Fitting a nanobody to a DUF1330 protein

A methionine on a helix of the target, a DUF1330 domain-containing protein from Pseudomonadota, meets both aromatic and polar side chains of the starting nanobody. All structures and binding outcomes here come from computation, and none has been measured.

Target sequence: MTTKTTIVVTAVFNPEQMPAAQQYMQRAIPLLINGGGEVICRVKVERSVVGDSKYNACMVMDFPSADAVEAVFKSDAYAEIIPLREAGFKSMDIVIASSM

Starting nanobody: EVQLVESGGRLVRTGGSLRLSCAASGYTFDNTLDGWFRQAPGKEREVVAAIDGFFDIAWYADSVKGRFTISRDNAKNTVYLQMNSLKPEDTAVYYCARQQRPSSSGNPYDDFDYWGQGTQVTVSS

Computed backbone of the complex, before any changes:
């Protein structure tokens, strides 16, 4: 029995701060993977089919538990890159979800 | 070590199109920021377009928006610049550049680590 915790990340890049967005991802993705995360998919949004979506990027990751997710986002290493997230993205939402 | 080699620069007429390529070789991390820069005689080098290596989200300078397209082929480790509706003011040496290492400084434009030797684009009247 494997009950995985899934996170869904949606983000709007700040086009004026692409280097900051890139540096956030260069540091954040390894933190997530080393924390037990596995990338399930990543996509760039091309256009909305229904609705008026604002985000341009989406990533789905599985983790062994919600505690594993929380440990990454509470870590000092993650805290150090929050300024890069705030500079590089107009918005970012990270949610915990249940896999179906 | 990473080496970047541009190709495709040549003389074209106003209104024409041109595709530049930037082949990267050597050890690379995925999750890079790649850019195209240009420098006209007597001018400072300016960023033209950039693309991230994780989602391929692109940025363009206002002077080229709608005319130029940056793209990336990860399998070939190559970055392209498609240049349409060329104007004489696009005449410049075009350089590709890559930021591969995370920066500790927080200044995003100081951190491009690797640069090509440049390829000349000349747009005639």
């Amino acid at each position: 029995m494997t009950t995985k915790t899934t996170i869904v990340v949606t983000a709007v890049f700040n086009p004026e701060q692409m280097p900051a967005a890139q540096q956030y991802m260069q540091r954040a993705i390894p933190l997530l993977i080393n924390g037990g995360g596995e990338v399930i998919c990543r996509v760039k949004v091309e256009r909305s089919v229904v609705g008026d979506s604002k985000y341009n990027a989406c990533m789905v990751m599985d983790f062994p538990s919600a505690d594993a997710v929380e440990a990454v986002f509470k870590s000092d290493a993650y805290a150090e890159i929050i300024p890069l997230r705030e500079a590089g993205f107009k918005s970012m939402d990270i949610v915990i979800a249940s896999s179906m | 070590e990473v080496q970047l080699v541009e190709s495709g620069g040549r003389l074209v007429r106003t209104g024409g199109s041109l595709r530049l390529s930037c082949a990267a070789s050597g050890y690379t991390f995925d999750n890079t920021l790649d850019g195209w820069f240009r420098q006209a005689p007597g001018k400072e080098r300016e960023v033209v377009a950039a693309i991230d290596g994780f989602f391929d989200i692109a940025w363009y300078a206002d002077s080229v928006k709608g005319r130029f397209t940056i793209s990336r082929d990860n399998a070939k480790n190559t970055v392209y610049l498609q240049m349409n509706s060329l104007k004489p003011e696009d005449t410049a040496v075009y350089y590709c550049a890559r930021q591969q290492r995370p920066s500790s400084s927080g200044n995003p434009y100081d951190d491009f680590d690797y640069w090509g030797q440049g390829t000349q684009v000349t747009v005639s009247s």

Numbering runs sequentially along each chain, not by an antibody scheme. Mutations are always in the binder, and each trial is compared with the baseline, the best design so far.

In CDR2, D52 rests on target M25 and the D56 backbone hydrogen-bonds to target K44, while D110 in CDR3 has no steady contact. Is the effect of D52Q, D56G and D110K on predicted affinity positive, negative, or null? Strongly positive, and all three enter the baseline. Q52 keeps target M25, adds target F13 and hydrogen-bonds to target Q22, while G56 retains the backbone bond. A neutral amide may suit this greasy patch better than a carboxylate, though no mutation is isolated.

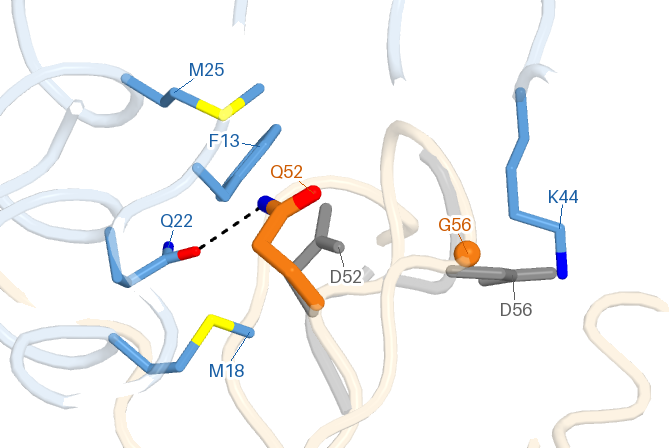
D52Q and D56G, with old side chains gray, new ones orange, and target F13, Q22, M25 and K44 blue. The close-ups each come from a single predicted structure, whose polar contacts are dashed; the text follows the consensus of the predictions, so the two can differ.

F29 in CDR1 has no lasting target contact. In which direction does F29S push modelled binding? Upward, so it is kept. S29 makes no steady contact either, but binder N31 and S103 gain hydrogen bonds to target Q22 and Q23, respectively. The benefit may be indirect, through loop shape.

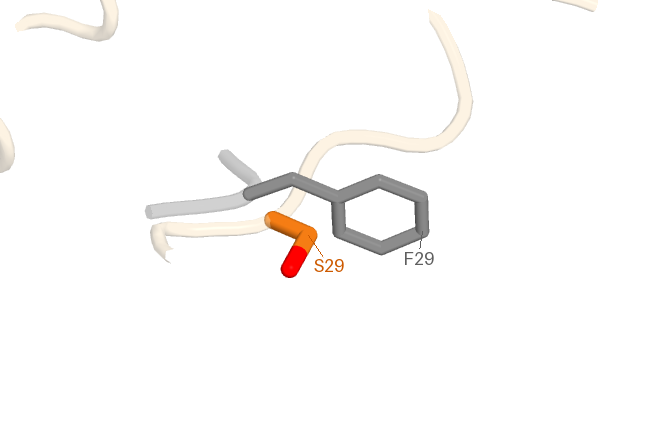
F29S, with no target residue near enough to draw.

T32 in CDR1 grazes target Q22 and Q26. In CDR3, G106 brushes target L84, and P108 lies against target A20, sharing a backbone hydrogen bond. Were the binder to carry T32V, G106A and P108N, how would it fare? Likely better, and this becomes the baseline. The new residues hardly meet the target, but binder I57 gains contact with target M18, and binder Y109 with target P19. The contacts single out no cause.

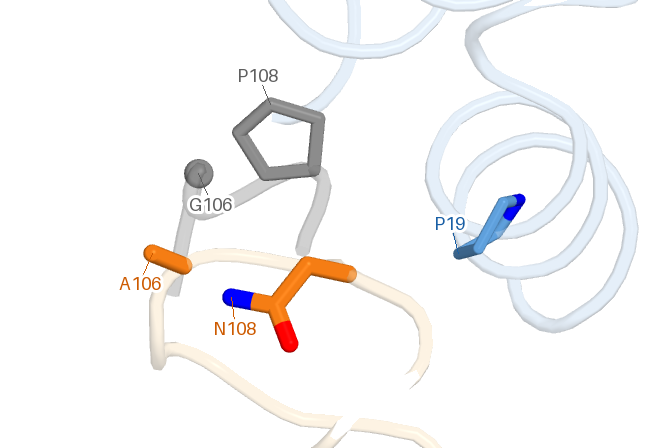
P108N and G106A near target P19, with the old binder laid onto the new pose.

N31 in CDR1 hydrogen-bonds to target Q22 and the target M25 backbone. V32 skims target Q22, and the S103 backbone in CDR3 bonds to target Q23. Is the predicted effect of N31T, V32L and S103Y positive, negative, or null? Strongly negative. T31 and Y103 keep their backbone bonds and L32 stays peripheral, but the asparagine's side-chain bonds vanish, as does the bond from binder Q52 to target Q22. That thinner network may explain the drop.

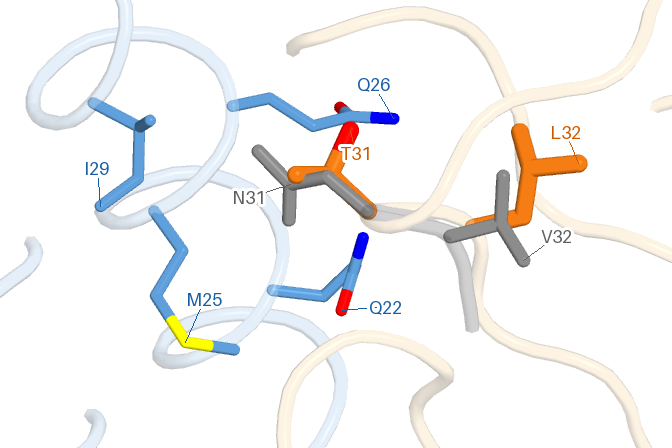
N31T and V32L beside target Q22, M25 and Q26.

S104 in CDR3 has no steady partner. Which way does S104D push computed binding? Nowhere; it stays about level, and the baseline stands. D104 only brushes target R27, probably too loosely for the opposite charges to matter.

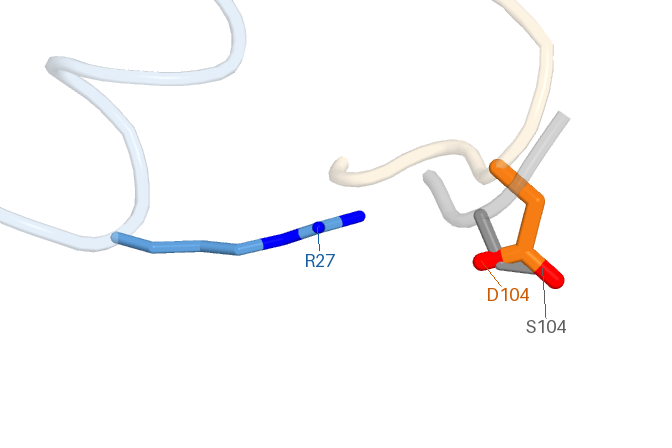
S104D near target R27.

Binder N31 and Q52 both engage target Q22 and M25, while N107 in CDR3 skims the area around target P19. How would a binder with N31D, Q52V and N107S fare? Likely far worse than the baseline. D31 still bonds to target Q22 but loses the target M25 backbone, plausibly because aspartate lacks the amide's hydrogen-bond donor. V52 gives up target F13 and Q22, so it may share the blame.

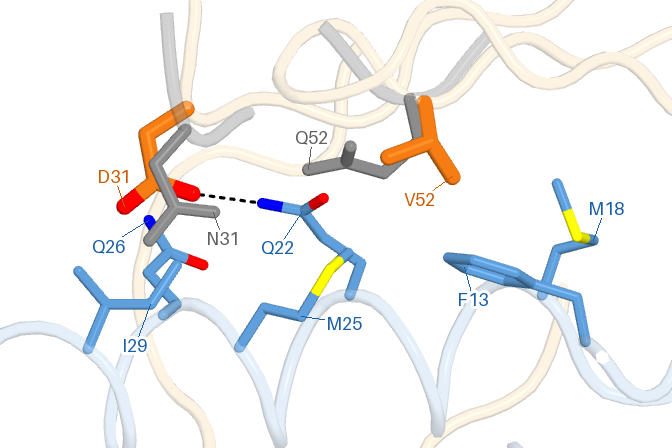
N31D and Q52V among target F13, M18, Q22 and M25.

Binder N108 lightly touches target P19. Is the effect of N108S on expected affinity positive, negative, or null? Essentially null, so it is not kept. Serine makes the same glancing contact, suggesting that the amide contributes little.

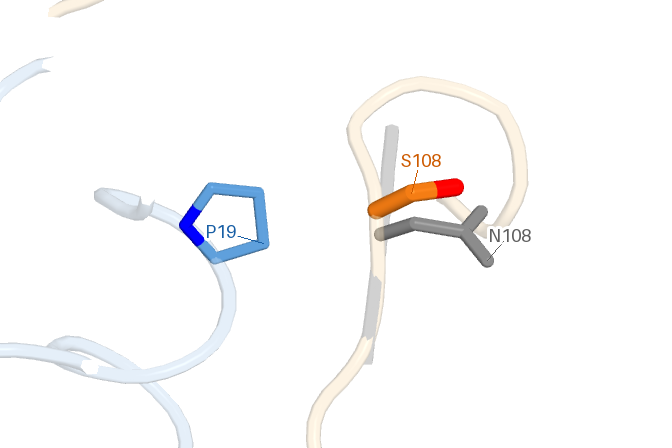
N108S beside target P19.

N31 bonds to target Q22 and M25, P102 in CDR3 leans on target Q26 and R27, and N107 sits at the rim. In which direction do N31R, P102A and N107T push predicted binding? Sharply downward. The binder shifts, R31 keeps only backbone bonds, A102 moves to target Q23, and T107 loses touch. Arginine may be too long for the asparagine's niche, although the other mutations could contribute.

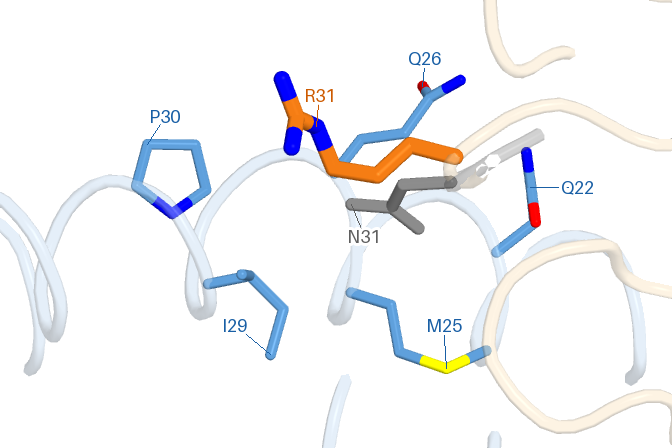
N31R near target Q22, M25, Q26 and I29.

L33 in CDR1 nestles against target M18, P19 and Q22. Were the binder to carry L33I, how would it compare? Likely far worse. I33 meets target Q22 and Q26 instead, and binder N31 loses its side-chain bond to target Q22. Branching closer to the backbone apparently spoils the fit despite the identical size.

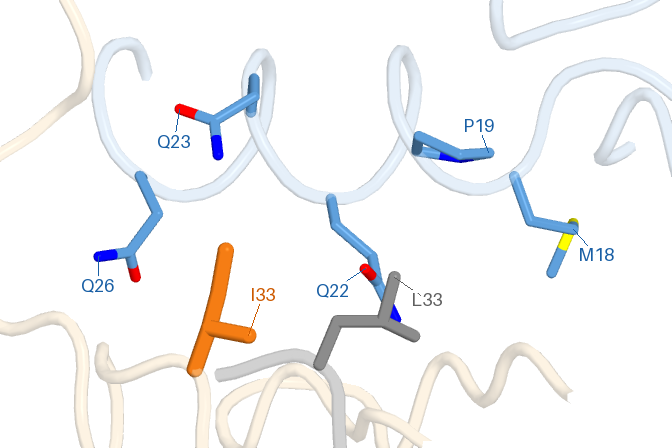
L33I among target M18, P19, Q22 and Q26.

F55 in CDR2 sits among target F13, M25, R42, A57 and M59. Is the modelled effect of F55I positive, negative, or null? Strongly negative. I55 reaches only target F13, suggesting that a shorter hydrophobic side chain cannot fill the ring's pocket.

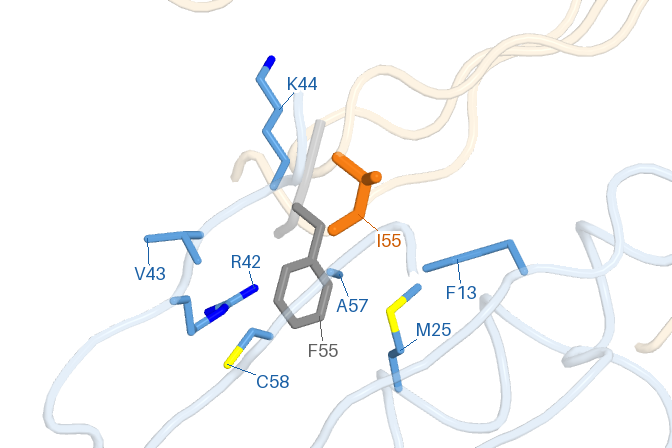
F55I with target F13, M25, R42 and A57.

F55 occupies that pocket, the Q100 backbone in CDR3 bonds to target Q26, and N107 grazes the rim. Where do F55Y, Q100G and N107V push predicted binding? Far downward. The pose moves: Y55 trades target R42 and M59 for target K44, G100 disengages, and V107 settles on target P19. Binder N31 also loses its side-chain bonds. The added hydroxyl may fit poorly, but it is not tested alone.

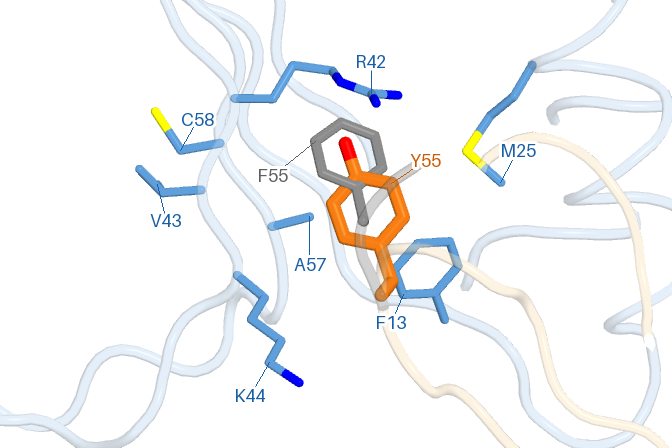
F55Y with target F13, M25, R42, K44 and A57.

N107 has faint contacts with target Q17, P19, A20, Q23 and L84. How would the binder fare with N107S alone? Likely on par with the baseline, which stays. S107 still brushes target P19 and A20. This points to N31D, Q52V or both as the cause of the earlier loss involving N107S.

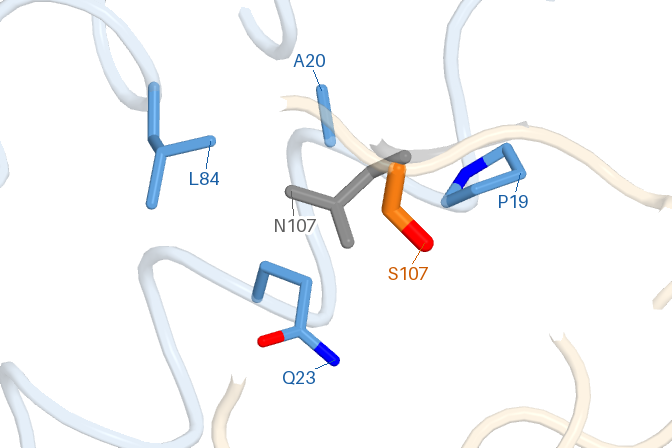
N107S near target P19, A20, Q23 and L84.

W59 in CDR2 lies on target P15 and hydrogen-bonds to its backbone, Q100 bonds to target Q26, and N107 is peripheral. Is the computed effect of W59I, Q100G and N107S positive, negative, or null? About null, and none is carried forward. I59 loses the hydrogen bond but touches target P15 and M18, perhaps in compensation. G100 keeps its bond, which needs no side chain.

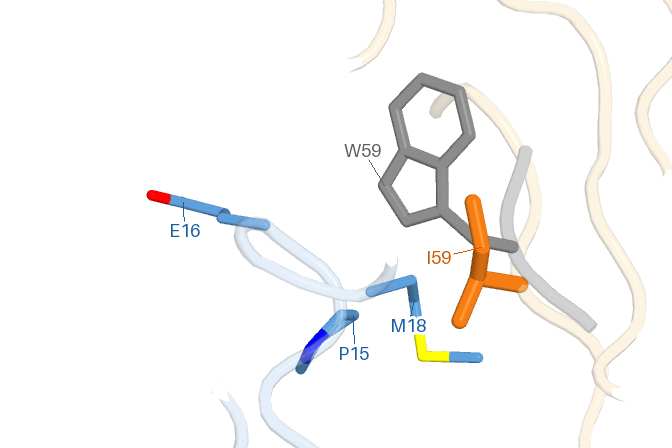
W59I beside target P15, E16 and M18.

I57 in CDR2 contacts target F13, M18, K44 and N56. In CDR3, N107 skims the rim and Y109 rests on target P19. In which direction do I57Q, N107Q and Y109L push expected binding? Steeply downward. Q57 loses target M18 and K44, Q107 has no steady contact, and L109 keeps target P19. A polar amide in a hydrophobic spot is a plausible cause, though position 57 is not isolated.

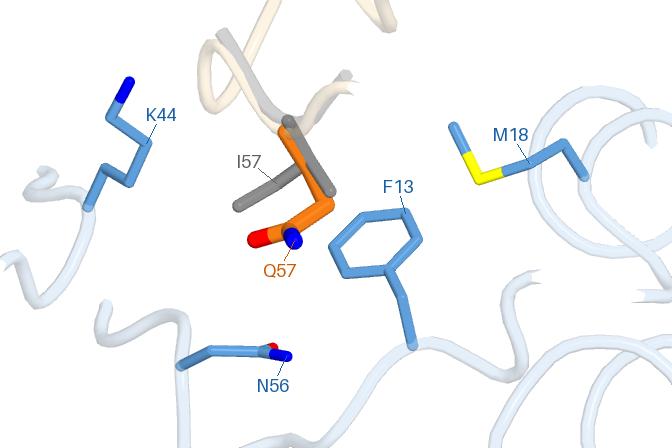
I57Q among target F13, M18, K44 and N56.

The S103 backbone hydrogen-bonds to target Q23. Were the binder to carry S103N, how would it fare? Likely level with the baseline, which is retained. The bond persists, presumably because it does not depend on the side chain.

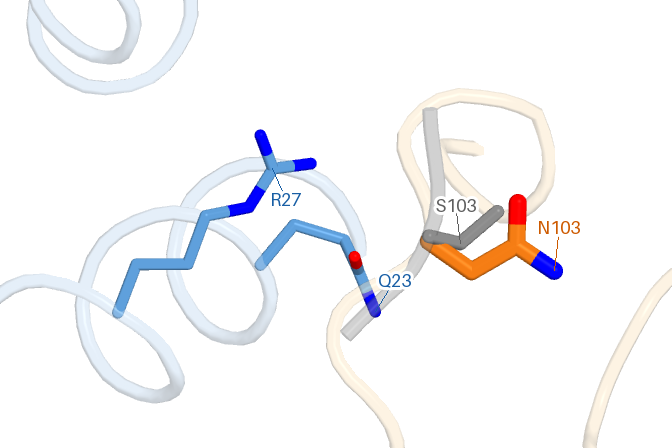
S103N near target Q23 and R27.

P102 rests against target Q26 and R27. Is the effect of P102N on predicted affinity positive, negative, or null? Roughly null, leaving the baseline unchanged. N102 keeps only target R27, while binder A106 gains target Q23, possibly offsetting the loss.

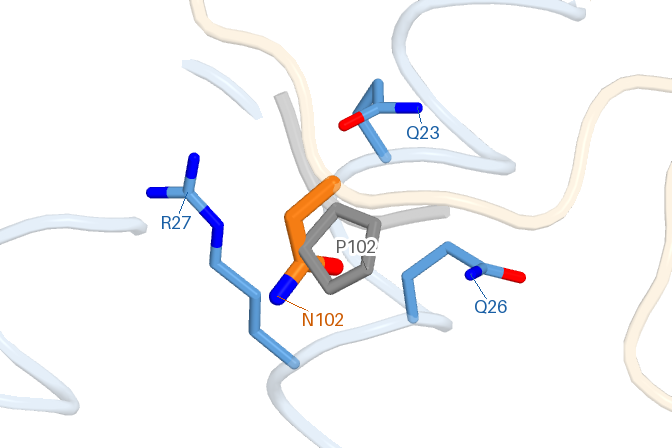
P102N beside target Q23, Q26 and R27.

The N31 amide links target Q22 and the target M25 backbone. Which way does N31Q push modelled binding? Downward. Q31 keeps its backbone bond to target Q22 and touches target I29, but loses the side-chain bonds. Since the amide is unchanged, the extra length is the likely problem.

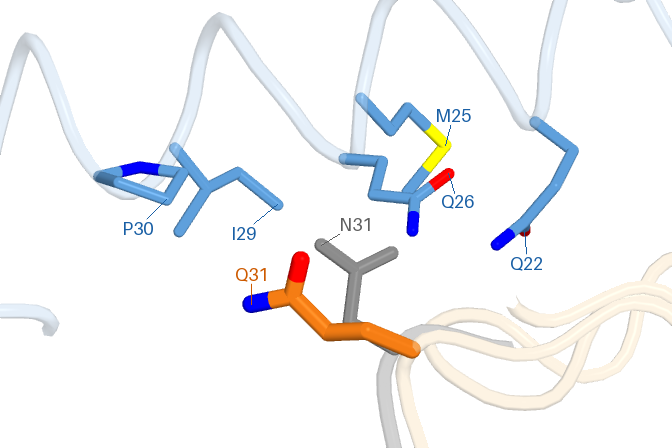
N31Q with target Q22, M25 and I29.

The best design carries F29S, T32V, D52Q, D56G, G106A, P108N and D110K. It is predicted to bind far better than the start, with a confidently modelled interface.

Final nanobody: EVQLVESGGRLVRTGGSLRLSCAASGYTSDNVLDGWFRQAPGKEREVVAAIQGFFGIAWYADSVKGRFTISRDNAKNTVYLQMNSLKPEDTAVYYCARQQRPSSSANNYKDFDYWGQGTQVTVSS

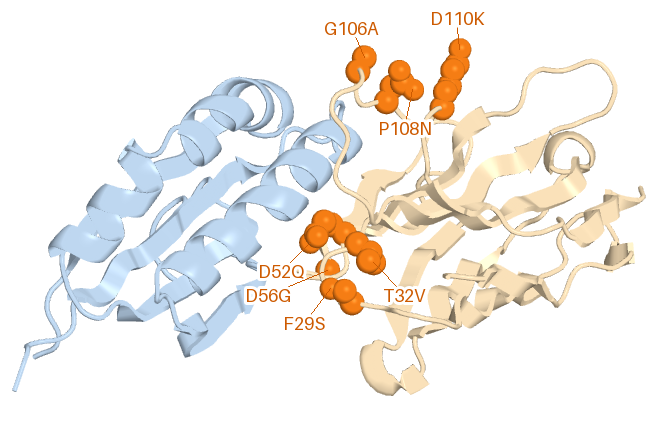
The final complex, with the target pale blue, the binder pale orange, and side chains that differ from the start as orange spheres.

The predictions favor a hydrophobic CDR2 core around target F13 and M25, with phenylalanine at binder position 55, probably isoleucine at 57, and the untested F54 alongside. In CDR1 they favor leucine at 33 against target M18 and P19, and asparagine at 31 bridging target Q22 and M25. Serine is preferred to phenylalanine at 29, and glutamine appears to suit 52, though it is only tested with other mutations. Binder positions 59, 100, 102, 103, 104, 107 and 108 accept some substitutions without predicted gain. The predictions disfavor isoleucine at 33 or 55 and a longer side chain at 31. Less certainly, they also disfavor threonine or a charge at 31, and added polarity at 55 or 57.